Mutating a nanobody against an Aspergillus heterokaryon incompatibility protein

A glutamate sits on a beta strand of our target, a heterokaryon incompatibility protein from Aspergillus subgenus Circumdati. It brings a negative charge to a site that also offers valines, lysines and a loop rich in serine. We follow a nanobody against this site as a script proposes mutations, with each candidate built from the running best and compared with it. All structures and effects described here come from computation, and none has been measured in an experiment.

The target sequence is: MDLPRYRYEPLSEPSDIRVIELGTNKERIEAYISHVSISNSSFQALSYTWGNQEQANEAIILDEHGSSIGSIPLTKNLSDALGNLRDARELKSKVLWIDQICINQLDEKEKSHQAAMMKDIYSCAKQVITYLGPVVVPKEKR

The starting nanobody is: DVQLQASGGGSVQAGGSLRLSCVASQNPLEDFVVGWYRQVPGSQRERVALIHYDAKLYAGSVEGRFTISRDNAKNSIYLQMNNLKPEDSAVYYCRARDDNIYWGQGTQVTVSS

Computed backbone of the complex, before any changes:
Amino acid sequence: MDLPRYRYEPLSEPSDIRVIELGTNKERIEAYISHVSISNSSFQALSYTWGNQEQANEAIILDEHGSSIGSIPLTKNLSDALGNLRDARELKSKVLWIDQICINQLDEKEKSHQAAMMKDIYSCAKQVITYLGPVVVPKEKR
Amino acid sequence: DVQLQASGGGSVQAGGSLRLSCVASQNPLEDFVVGWYRQVPGSQRERVALIHYDAKLYAGSVEGRFTISRDNAKNSIYLQMNNLKPEDSAVYYCRARDDNIYWGQGTQVTVSS
Repeated sequence: MDLPRYRYEPLSEPSDIRVIELGTNKERIEAYISHVSISNSSFQALSYTWGNQEQANEAIILDEHGSSIGSIPLTKNLSDALGNLRDARELKSKVLWIDQICINQLDEKEKSHQAAMMKDIYSCAKQVITYLGPVVVPKEKR
Repeated sequence: DVQLQASGGGSVQAGGSLRLSCVASQNPLEDFVVGWYRQVPGSQRERVALIHYDAKLYAGSVEGRFTISRDNAKNSIYLQMNNLKPEDSAVYYCRARDDNIYWGQGTQVTVSS
């Protein structure tokens, strides 16, 4: 039915970030959000090449018991990327940092702080996954 | 159906160490997201640490003090807790997740000043 927008809990420490764990539901994008230390946690950062994108879908945020507790709107390109990553067998762990989701876009103070940290976030990530859009298909590796 | 058994809690003075264990019966945990949560009375369960394959996550409150690890041969997940503080006192639960969520029974950790 009408699931409200996800209400972010404040980050507790200046070096904390949020990461998501993608769920396994293949019919919708589901995710768990965690507050973690940037320096001691292993996560992957998602990087996009962006054009104009309108919102086309949403991520359903689950609590630790698996109950839906809110939604976060997604652009079409991000929704497609998350679906592909959820289903990718080459990527075993689906723990991601994604600015659209992991930063509370409605909190200007948090946005400014997290923006100042982005170089550190990408540097601390285990790897950066670059999603080039809907035509990313390996041509000659078959 | 996954059944989880958590153990290793106890009482310790501040600065001490404890090691929690979570053992699954019936199903291998190898592909599950497994983690430790803690709860004080009147609060929601707090995520402390998670492990999924090579990925490990830690709450900022335990940074550098707690280490999660996995032994697939023993179907076990461990939480090594060092330099314990009184605020670490809580009931600790392990959780395993695939498409479903399974909780172990709690194990009490009490850290005195």

Residues are numbered sequentially along each chain, without an antibody numbering scheme. The glutamate is target Glu21, and the nanobody meets the site with its three binding loops (CDR1, CDR2 and CDR3) and part of its framework.

What happens with Ala55Ser in CDR2 and Arg97Lys in CDR3? Predicted binding is greatly reduced. In the starting nanobody, Ala55 only grazes target Ser42, Ser93 and Val95, while Arg97 forms a salt bridge with target Glu21 and rests against Tyr32. The candidate cannot be placed reliably on the target, so its contacts are unknown and neither mutation can be blamed alone. Both are dropped.

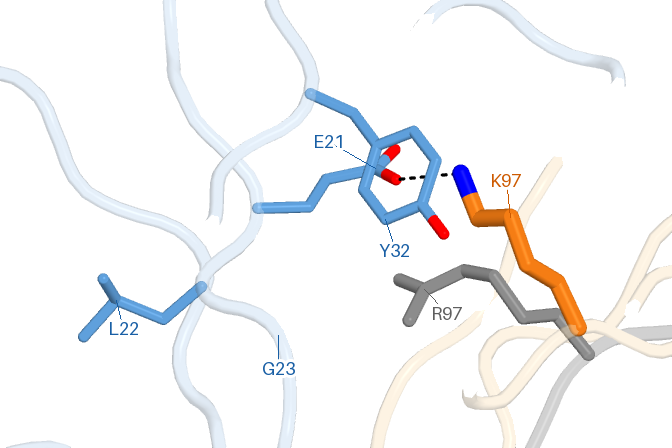
Arg97Lys is shown near target Glu21 and Tyr32, with the old side chain in gray, the new one in orange and target residues in blue. Dashes in these pictures mark polar contacts in a single prediction; only those that persist from model to model count as bonds in the text.

How about Leu57Ile in CDR2 with Arg95Thr in CDR3? The pair is predicted to be harmful and is discarded. Binder Leu57 lies against target Val19, Val36 and Val95, a natural home for a hydrophobic side chain, and isoleucine trades Val95 for Ser41. Binder Arg95 hydrogen bonds to the backbone of target Glu64, whereas threonine finds no lasting contact. Hydrogen bonds from binder Tyr58 to target Ser37 and from binder Trp103 to target His65 also disappear.

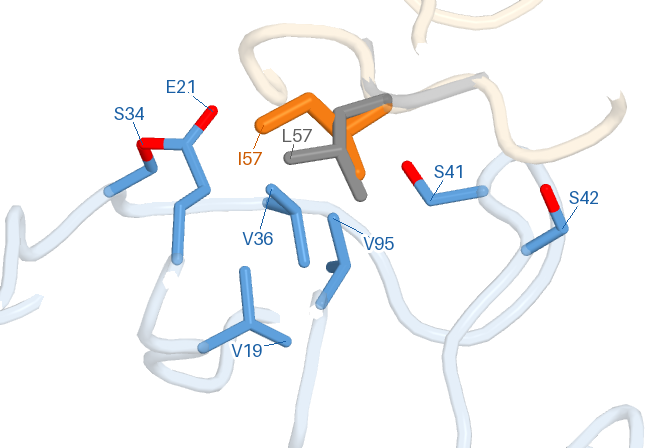
Leu57Ile is shown among target Val19, Val36, Ser41 and Val95.

What if Ala55Ser comes with its CDR2 neighbour Lys56Ile? Predicted binding improves, and this becomes the running best. Serine adds a hydroxyl to the lightly engaged alanine, hydrogen bonding to target Ser93 and settling against Val95. Binder Ile56 keeps the backbone-to-backbone hydrogen bond with target Ser42, although another bond to that serine goes, and binder Tyr53 gains contact with target Ser93. The hydroxyl is a plausible source of the gain, but neither mutation is tested alone.

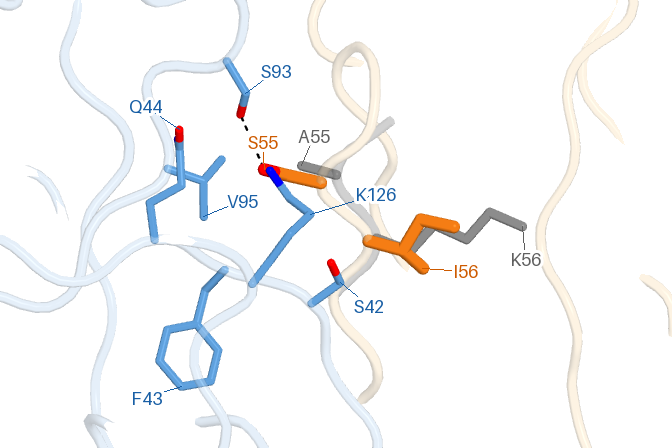
Ala55Ser and Lys56Ile are shown with target Ser42, Ser93 and Val95.

What does reversing a CDR3 charge with Arg97Glu do? It sharply reduces predicted binding, leaves no dependable model of the complex and is rejected. Arginine pairs with target Glu21, so a glutamate here probably replaces attraction with repulsion.

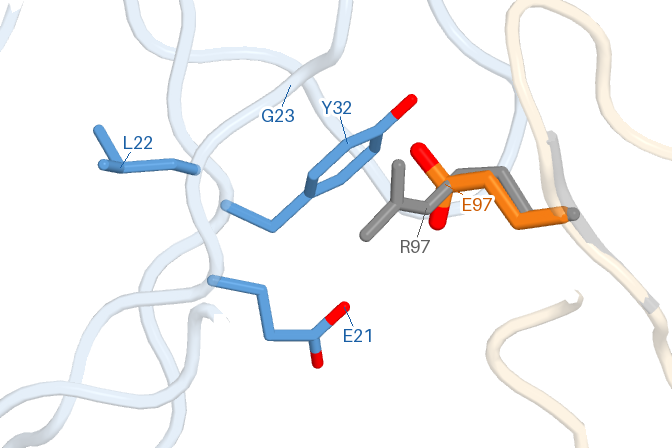
Arg97Glu is laid onto the earlier design's pose beside target Glu21 and Tyr32.

How does the nanobody respond to Leu50Arg, His52Asp and Leu57Ala in CDR2, plus Arg95Asn in CDR3? The set is predicted to be very harmful and is not kept. In the running best, Leu50 touches target Glu21, His52 has a backbone hydrogen bond with target Ser93, Leu57 covers the target valines and Arg95 bonds to target Glu64. No convincing arrangement emerges for the candidate, so the damage cannot be assigned to any one change.

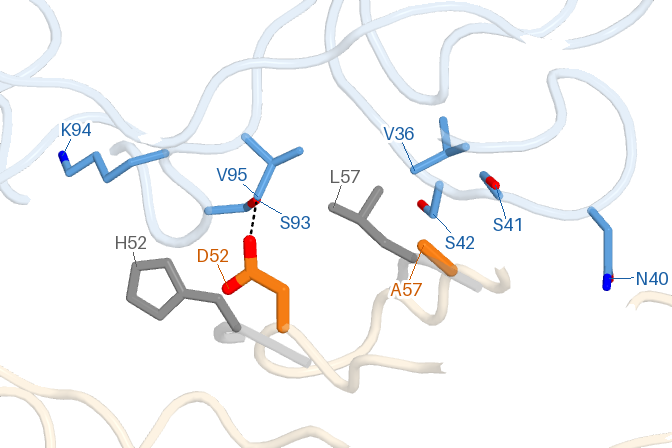
His52Asp and Leu57Ala are shown with target Val36, Ser93, Lys94 and Val95.

What comes of Leu50Thr and Tyr58Asp, both in CDR2? Predicted binding falls steeply, and the running best stands. The shorter threonine loses leucine's contact with target Glu21. Aspartate retains tyrosine's contacts with target Asn40 and Ser41 and even adds a backbone pairing with Ser37. Elsewhere some hydrogen bonds rearrange, while binder Tyr53 stops resting on target Ser93 and binder Glu63 on target Asn40. The lost packing may outweigh the new backbone bonds.

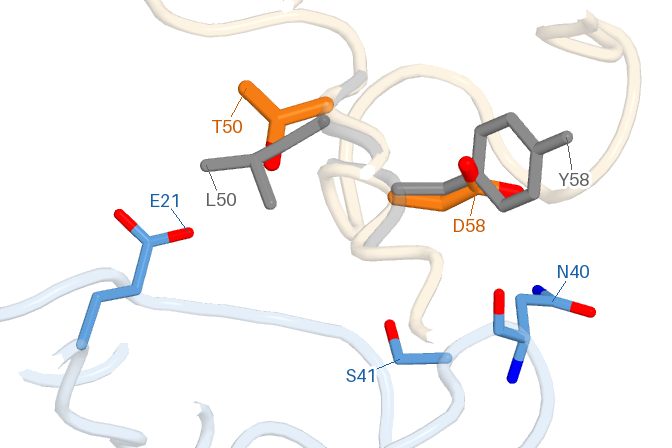
Tyr58Asp and Leu50Thr are shown with target Glu21, Asn40 and Ser41.

And Leu50Ile by itself? This CDR2 mutation reduces predicted binding and is set aside. Isoleucine is the same size as leucine, yet it loses the contact with target Glu21. Like threonine, it branches close to the backbone, which suggests that shape matters here.

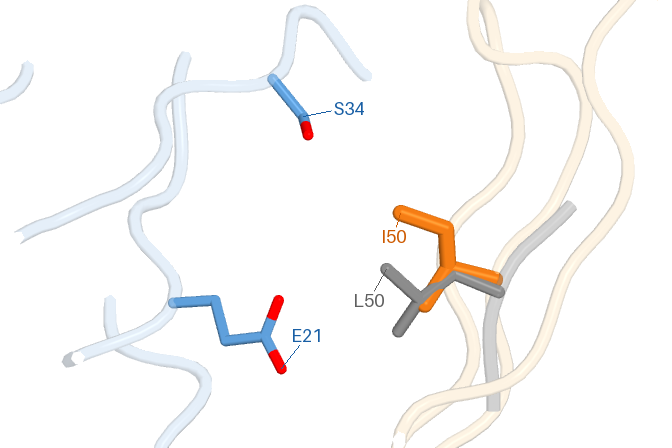
Leu50Ile is shown near target Glu21 and Ser34.

What is the effect of Arg95Ala in CDR3? It is predicted to be very harmful, so arginine stays. The hydrogen bond to the backbone of target Glu64 vanishes, and alanine offers no steady contact in its place. A long side chain that donates hydrogen bonds seems to be what reaches this loop.

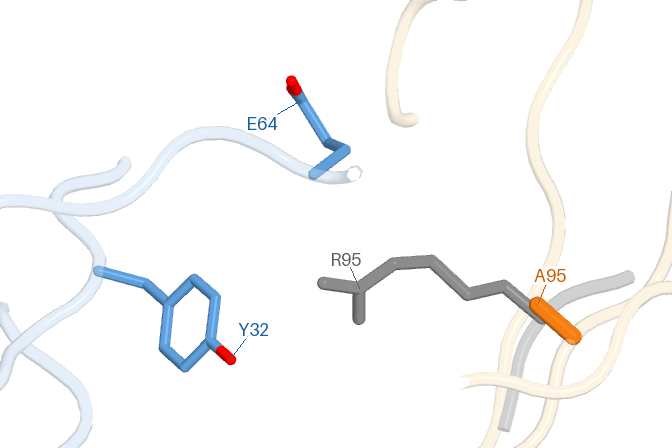
Arg95Ala is shown with target Tyr32 and Glu64.

How do Ser55Met in CDR2 and Arg97Leu in CDR3 fare together? Predicted binding is much reduced, and neither is retained. Methionine gives up serine's contacts with target Ser93 and Val95 to lie against Ser42, Phe43, Gln44 and Lys126. Leucine still touches target Tyr32 but has no charge to pair with Glu21. Binder His52 gains contact with target Ser93, while binder Arg95 loses its bond to target Glu64. Extra packing apparently fails to replace these polar interactions.

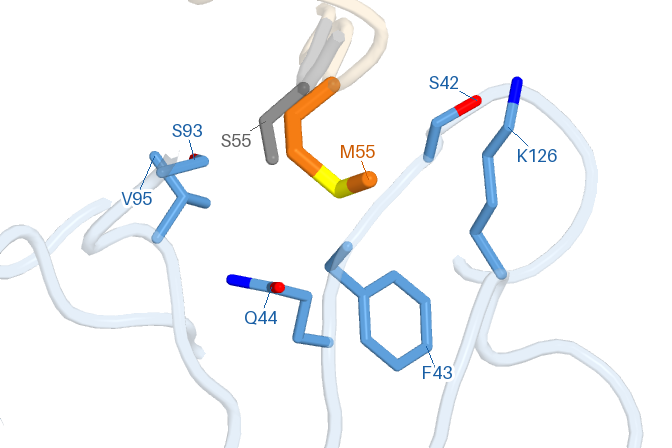
Ser55Met is shown with target Ser42, Phe43, Gln44, Ser93 and Lys126.

What about Tyr53Ile, Ser55Glu and Leu57Thr in CDR2, with Arg97Ser in CDR3? This combination is predicted to do great harm and is dropped. It replaces the residues that meet target Lys92 and Ser93, the valine patch and, through the salt bridge, Glu21. With no trustworthy placement of the candidate, the individual effects remain unclear.

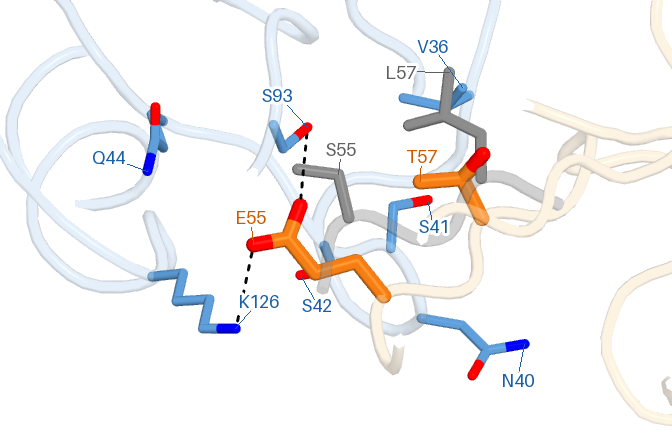
Leu57Thr and Ser55Glu are shown with target Val36, Ser42, Ser93 and Lys126.

What does His52Glu do in CDR2? Predicted binding is improved, and the mutation joins the running best. Where histidine has a backbone hydrogen bond with target Ser93, glutamate lies along Ser93, Lys94 and Val95 and hydrogen bonds to the backbone of Lys94. It also comes close to the like charge of target Glu21, so the closer fit presumably outweighs some repulsion.

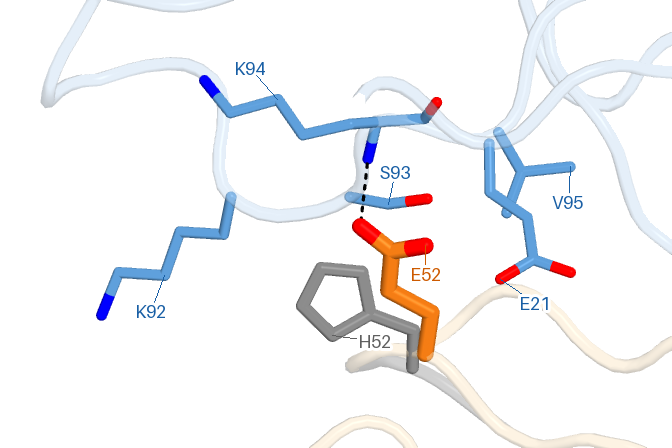
His52Glu is shown with target Glu21, Ser93, Lys94 and Val95.

What follows from Phe32Met in CDR1, Leu50Tyr and Tyr53Gly in CDR2, and Asp98Glu in CDR3? The group is predicted to be helpful, and all four are carried forward. Binder position 50 exchanges leucine's contact with target Glu21 for a tyrosine that both touches and hydrogen bonds to target Ser34. Glycine at 53 gives up the packing on target Lys92 and Ser93, merely brushing the lysine. Position 32 has no steady contact before or after, and position 98 loses a faint one with target Thr24.

The neighbours adjust too. Binder Glu52 gains a hydrogen bond to target Ser93 and sheds its close charge conflict with Glu21, binder Val33 meets target Glu21, and binder Asp54 shifts its packing from target Lys126 to Lys92. The new tyrosine is an appealing explanation, but its share is not isolated.

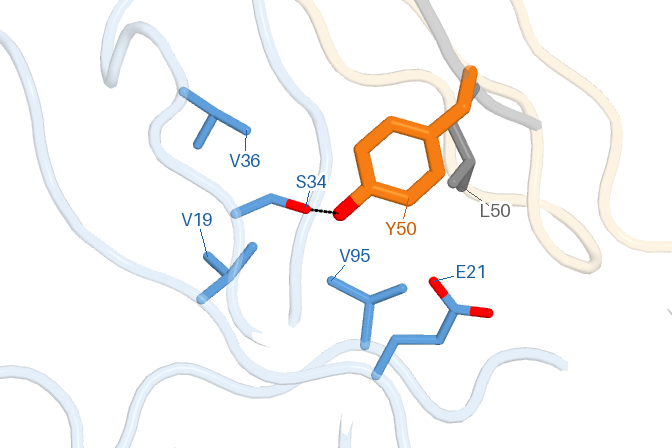
Leu50Tyr is shown with target Val19, Glu21, Ser34 and Val36.

Where do Tyr50Phe and Tyr58Gly in CDR2, with Arg97Ile and Ile101Leu in CDR3, take the design? They greatly reduce predicted binding and are rejected. Phenylalanine lacks the hydroxyl for bonding to target Ser34, glycine has no side chain to rest on Asn40, and isoleucine cannot form a salt bridge with Glu21. Binder Ile101 normally touches target His65. The new contacts cannot be read, because the modelled complex is too uncertain.

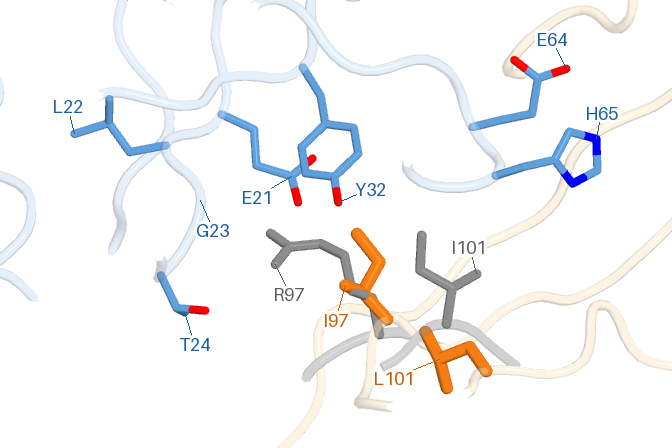
Arg97Ile and Ile101Leu are laid onto the earlier design's pose near target Glu21, Tyr32, Glu64 and His65.

What about two conservative mutations, Val33Ile in CDR1 and Arg97Lys in CDR3? Predicted binding drops a long way, so the running best holds. Isoleucine touches target Glu21 as valine does. Lysine stays against target Tyr32 but misses the Glu21 salt bridge, and binder Tyr50, Glu52 and Asp54 each lose some packing. Positive charge alone appears insufficient, perhaps because arginine's longer, forked end reaches the carboxylate better.

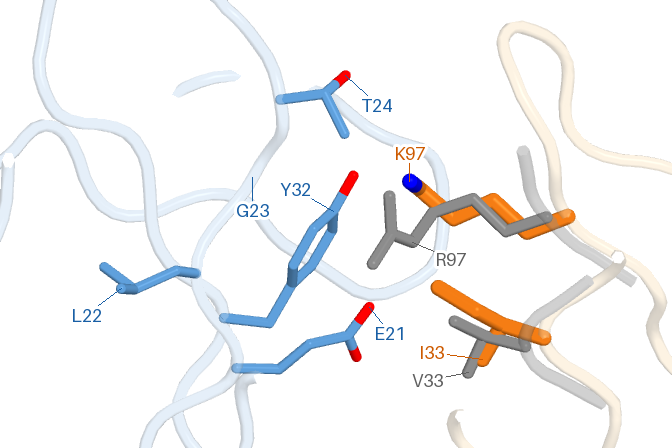
Arg97Lys and Val33Ile are shown with target Glu21, Thr24 and Tyr32.

How does Arg95Leu in CDR3 compare? It is predicted to be harmful and is left behind. Arginine both rests on target Glu64 and bonds to its backbone, while leucine only skims it. Binder Arg47 also loses a salt bridge with target Glu21, and the charge conflict at binder Glu52 returns. As with threonine and alanine, the missing hydrogen bond is a likely cause.

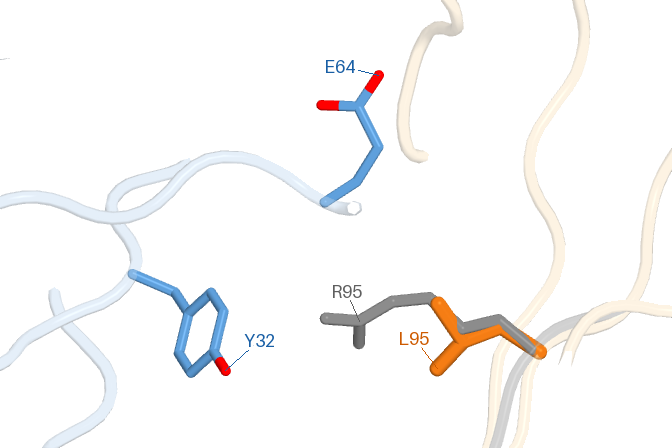
Arg95Leu is shown beside target Tyr32 and Glu64.

What does Glu52Pro bring to CDR2? A large reduction in predicted binding follows, and glutamate is kept. Proline still touches target Glu21 and Val95 but loses the packing and hydrogen bonds at Ser93 and Lys94. Binder Val33, Arg47 and Tyr50 lose contacts as well, possibly because the rigid ring alters how the nanobody sits.

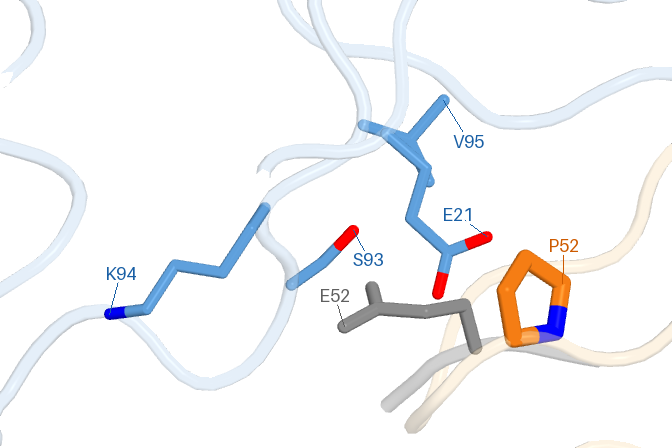
Glu52Pro is shown with target Glu21, Ser93, Lys94 and Val95.

How does Arg97His play out in CDR3? It is predicted to be very harmful and is not adopted. Histidine rests on target Tyr32 and hydrogen bonds to Glu21, but the salt bridge is gone, as is the hydrogen bond from binder Trp103 to target His65. A shorter, mostly neutral side chain seems a poor substitute even when it reaches the same partners.

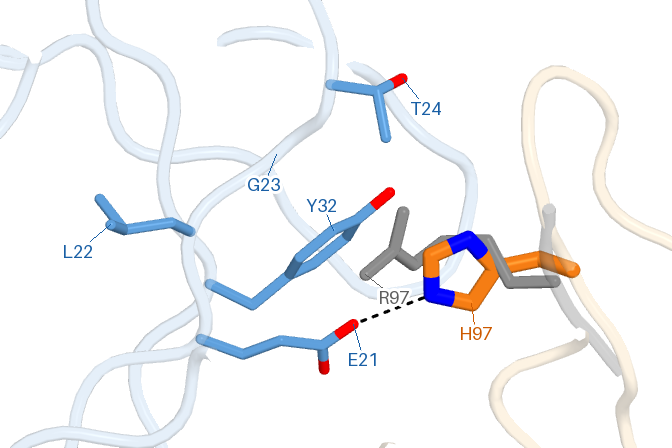
Arg97His is shown near target Glu21 and Tyr32.

What happens with Val33Leu in CDR1 and Tyr50His in CDR2? Predicted binding is strongly reduced, and both are dropped. Leucine preserves the contact with target Glu21, but histidine hardly reaches Ser34 and loses tyrosine's hydrogen bond. Binder Glu52 also loses packing on target Lys94 and Val95, while binder Arg47 and Asp54 pick up other contacts. Histidine's shorter reach may be responsible, though the leucine could contribute.

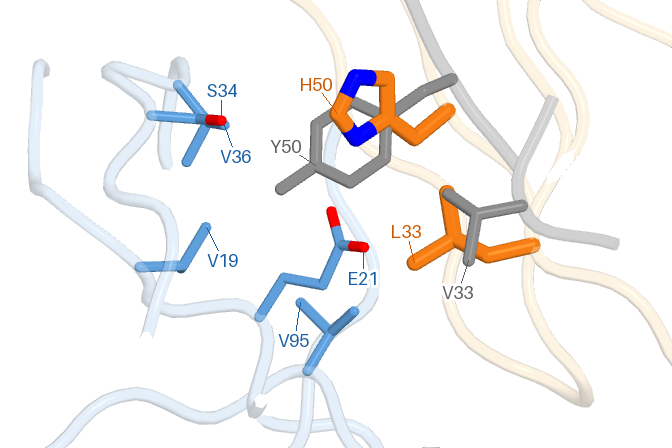
Tyr50His and Val33Leu are shown with target Glu21, Ser34 and Val95.

The best design overall carries Phe32Met, Leu50Tyr, His52Glu, Tyr53Gly, Ala55Ser, Lys56Ile and Asp98Glu. Its predicted binding is greatly improved over the start, and its interface is modelled with confidence.

Its sequence is: DVQLQASGGGSVQAGGSLRLSCVASQNPLEDMVVGWYRQVPGSQRERVAYIEGDSILYAGSVEGRFTISRDNAKNSIYLQMNNLKPEDSAVYYCRAREDNIYWGQGTQVTVSS

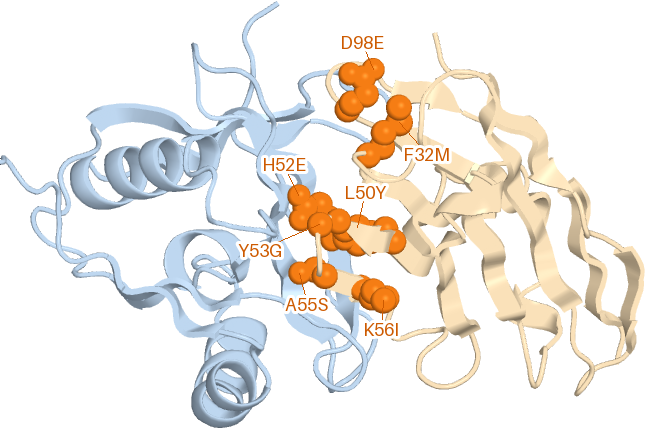
The whole final complex is shown with the target in pale blue, the binder in pale orange and the side chains that differ from the start as orange spheres.

For this target, the predictions favor two arginines in CDR3: Arg97 to pair with target Glu21 and lie against Tyr32, and Arg95 to reach the backbone of target Glu64. In CDR2 they favor glutamate at 52, fitted along target Ser93, Lys94 and Val95. With less certainty, since the evidence comes from combined mutations, they also favor tyrosine at 50 facing target Ser34, a small hydroxyl side chain at 55 by target Ser93, and leucine at 57 on the target valines. The backbones of binder residues 56 and 58 pair with target Ser42 and Ser37, and framework Arg47, Glu63 and Trp103 add polar contacts around them.

The predictions argue against replacing either CDR3 arginine, even with lysine or histidine at 97, and against proline at 52 or side chains that branch near the backbone at 50. They suggest that similar size or charge is not enough at this site, where a side chain also needs the reach and shape to meet its particular partner.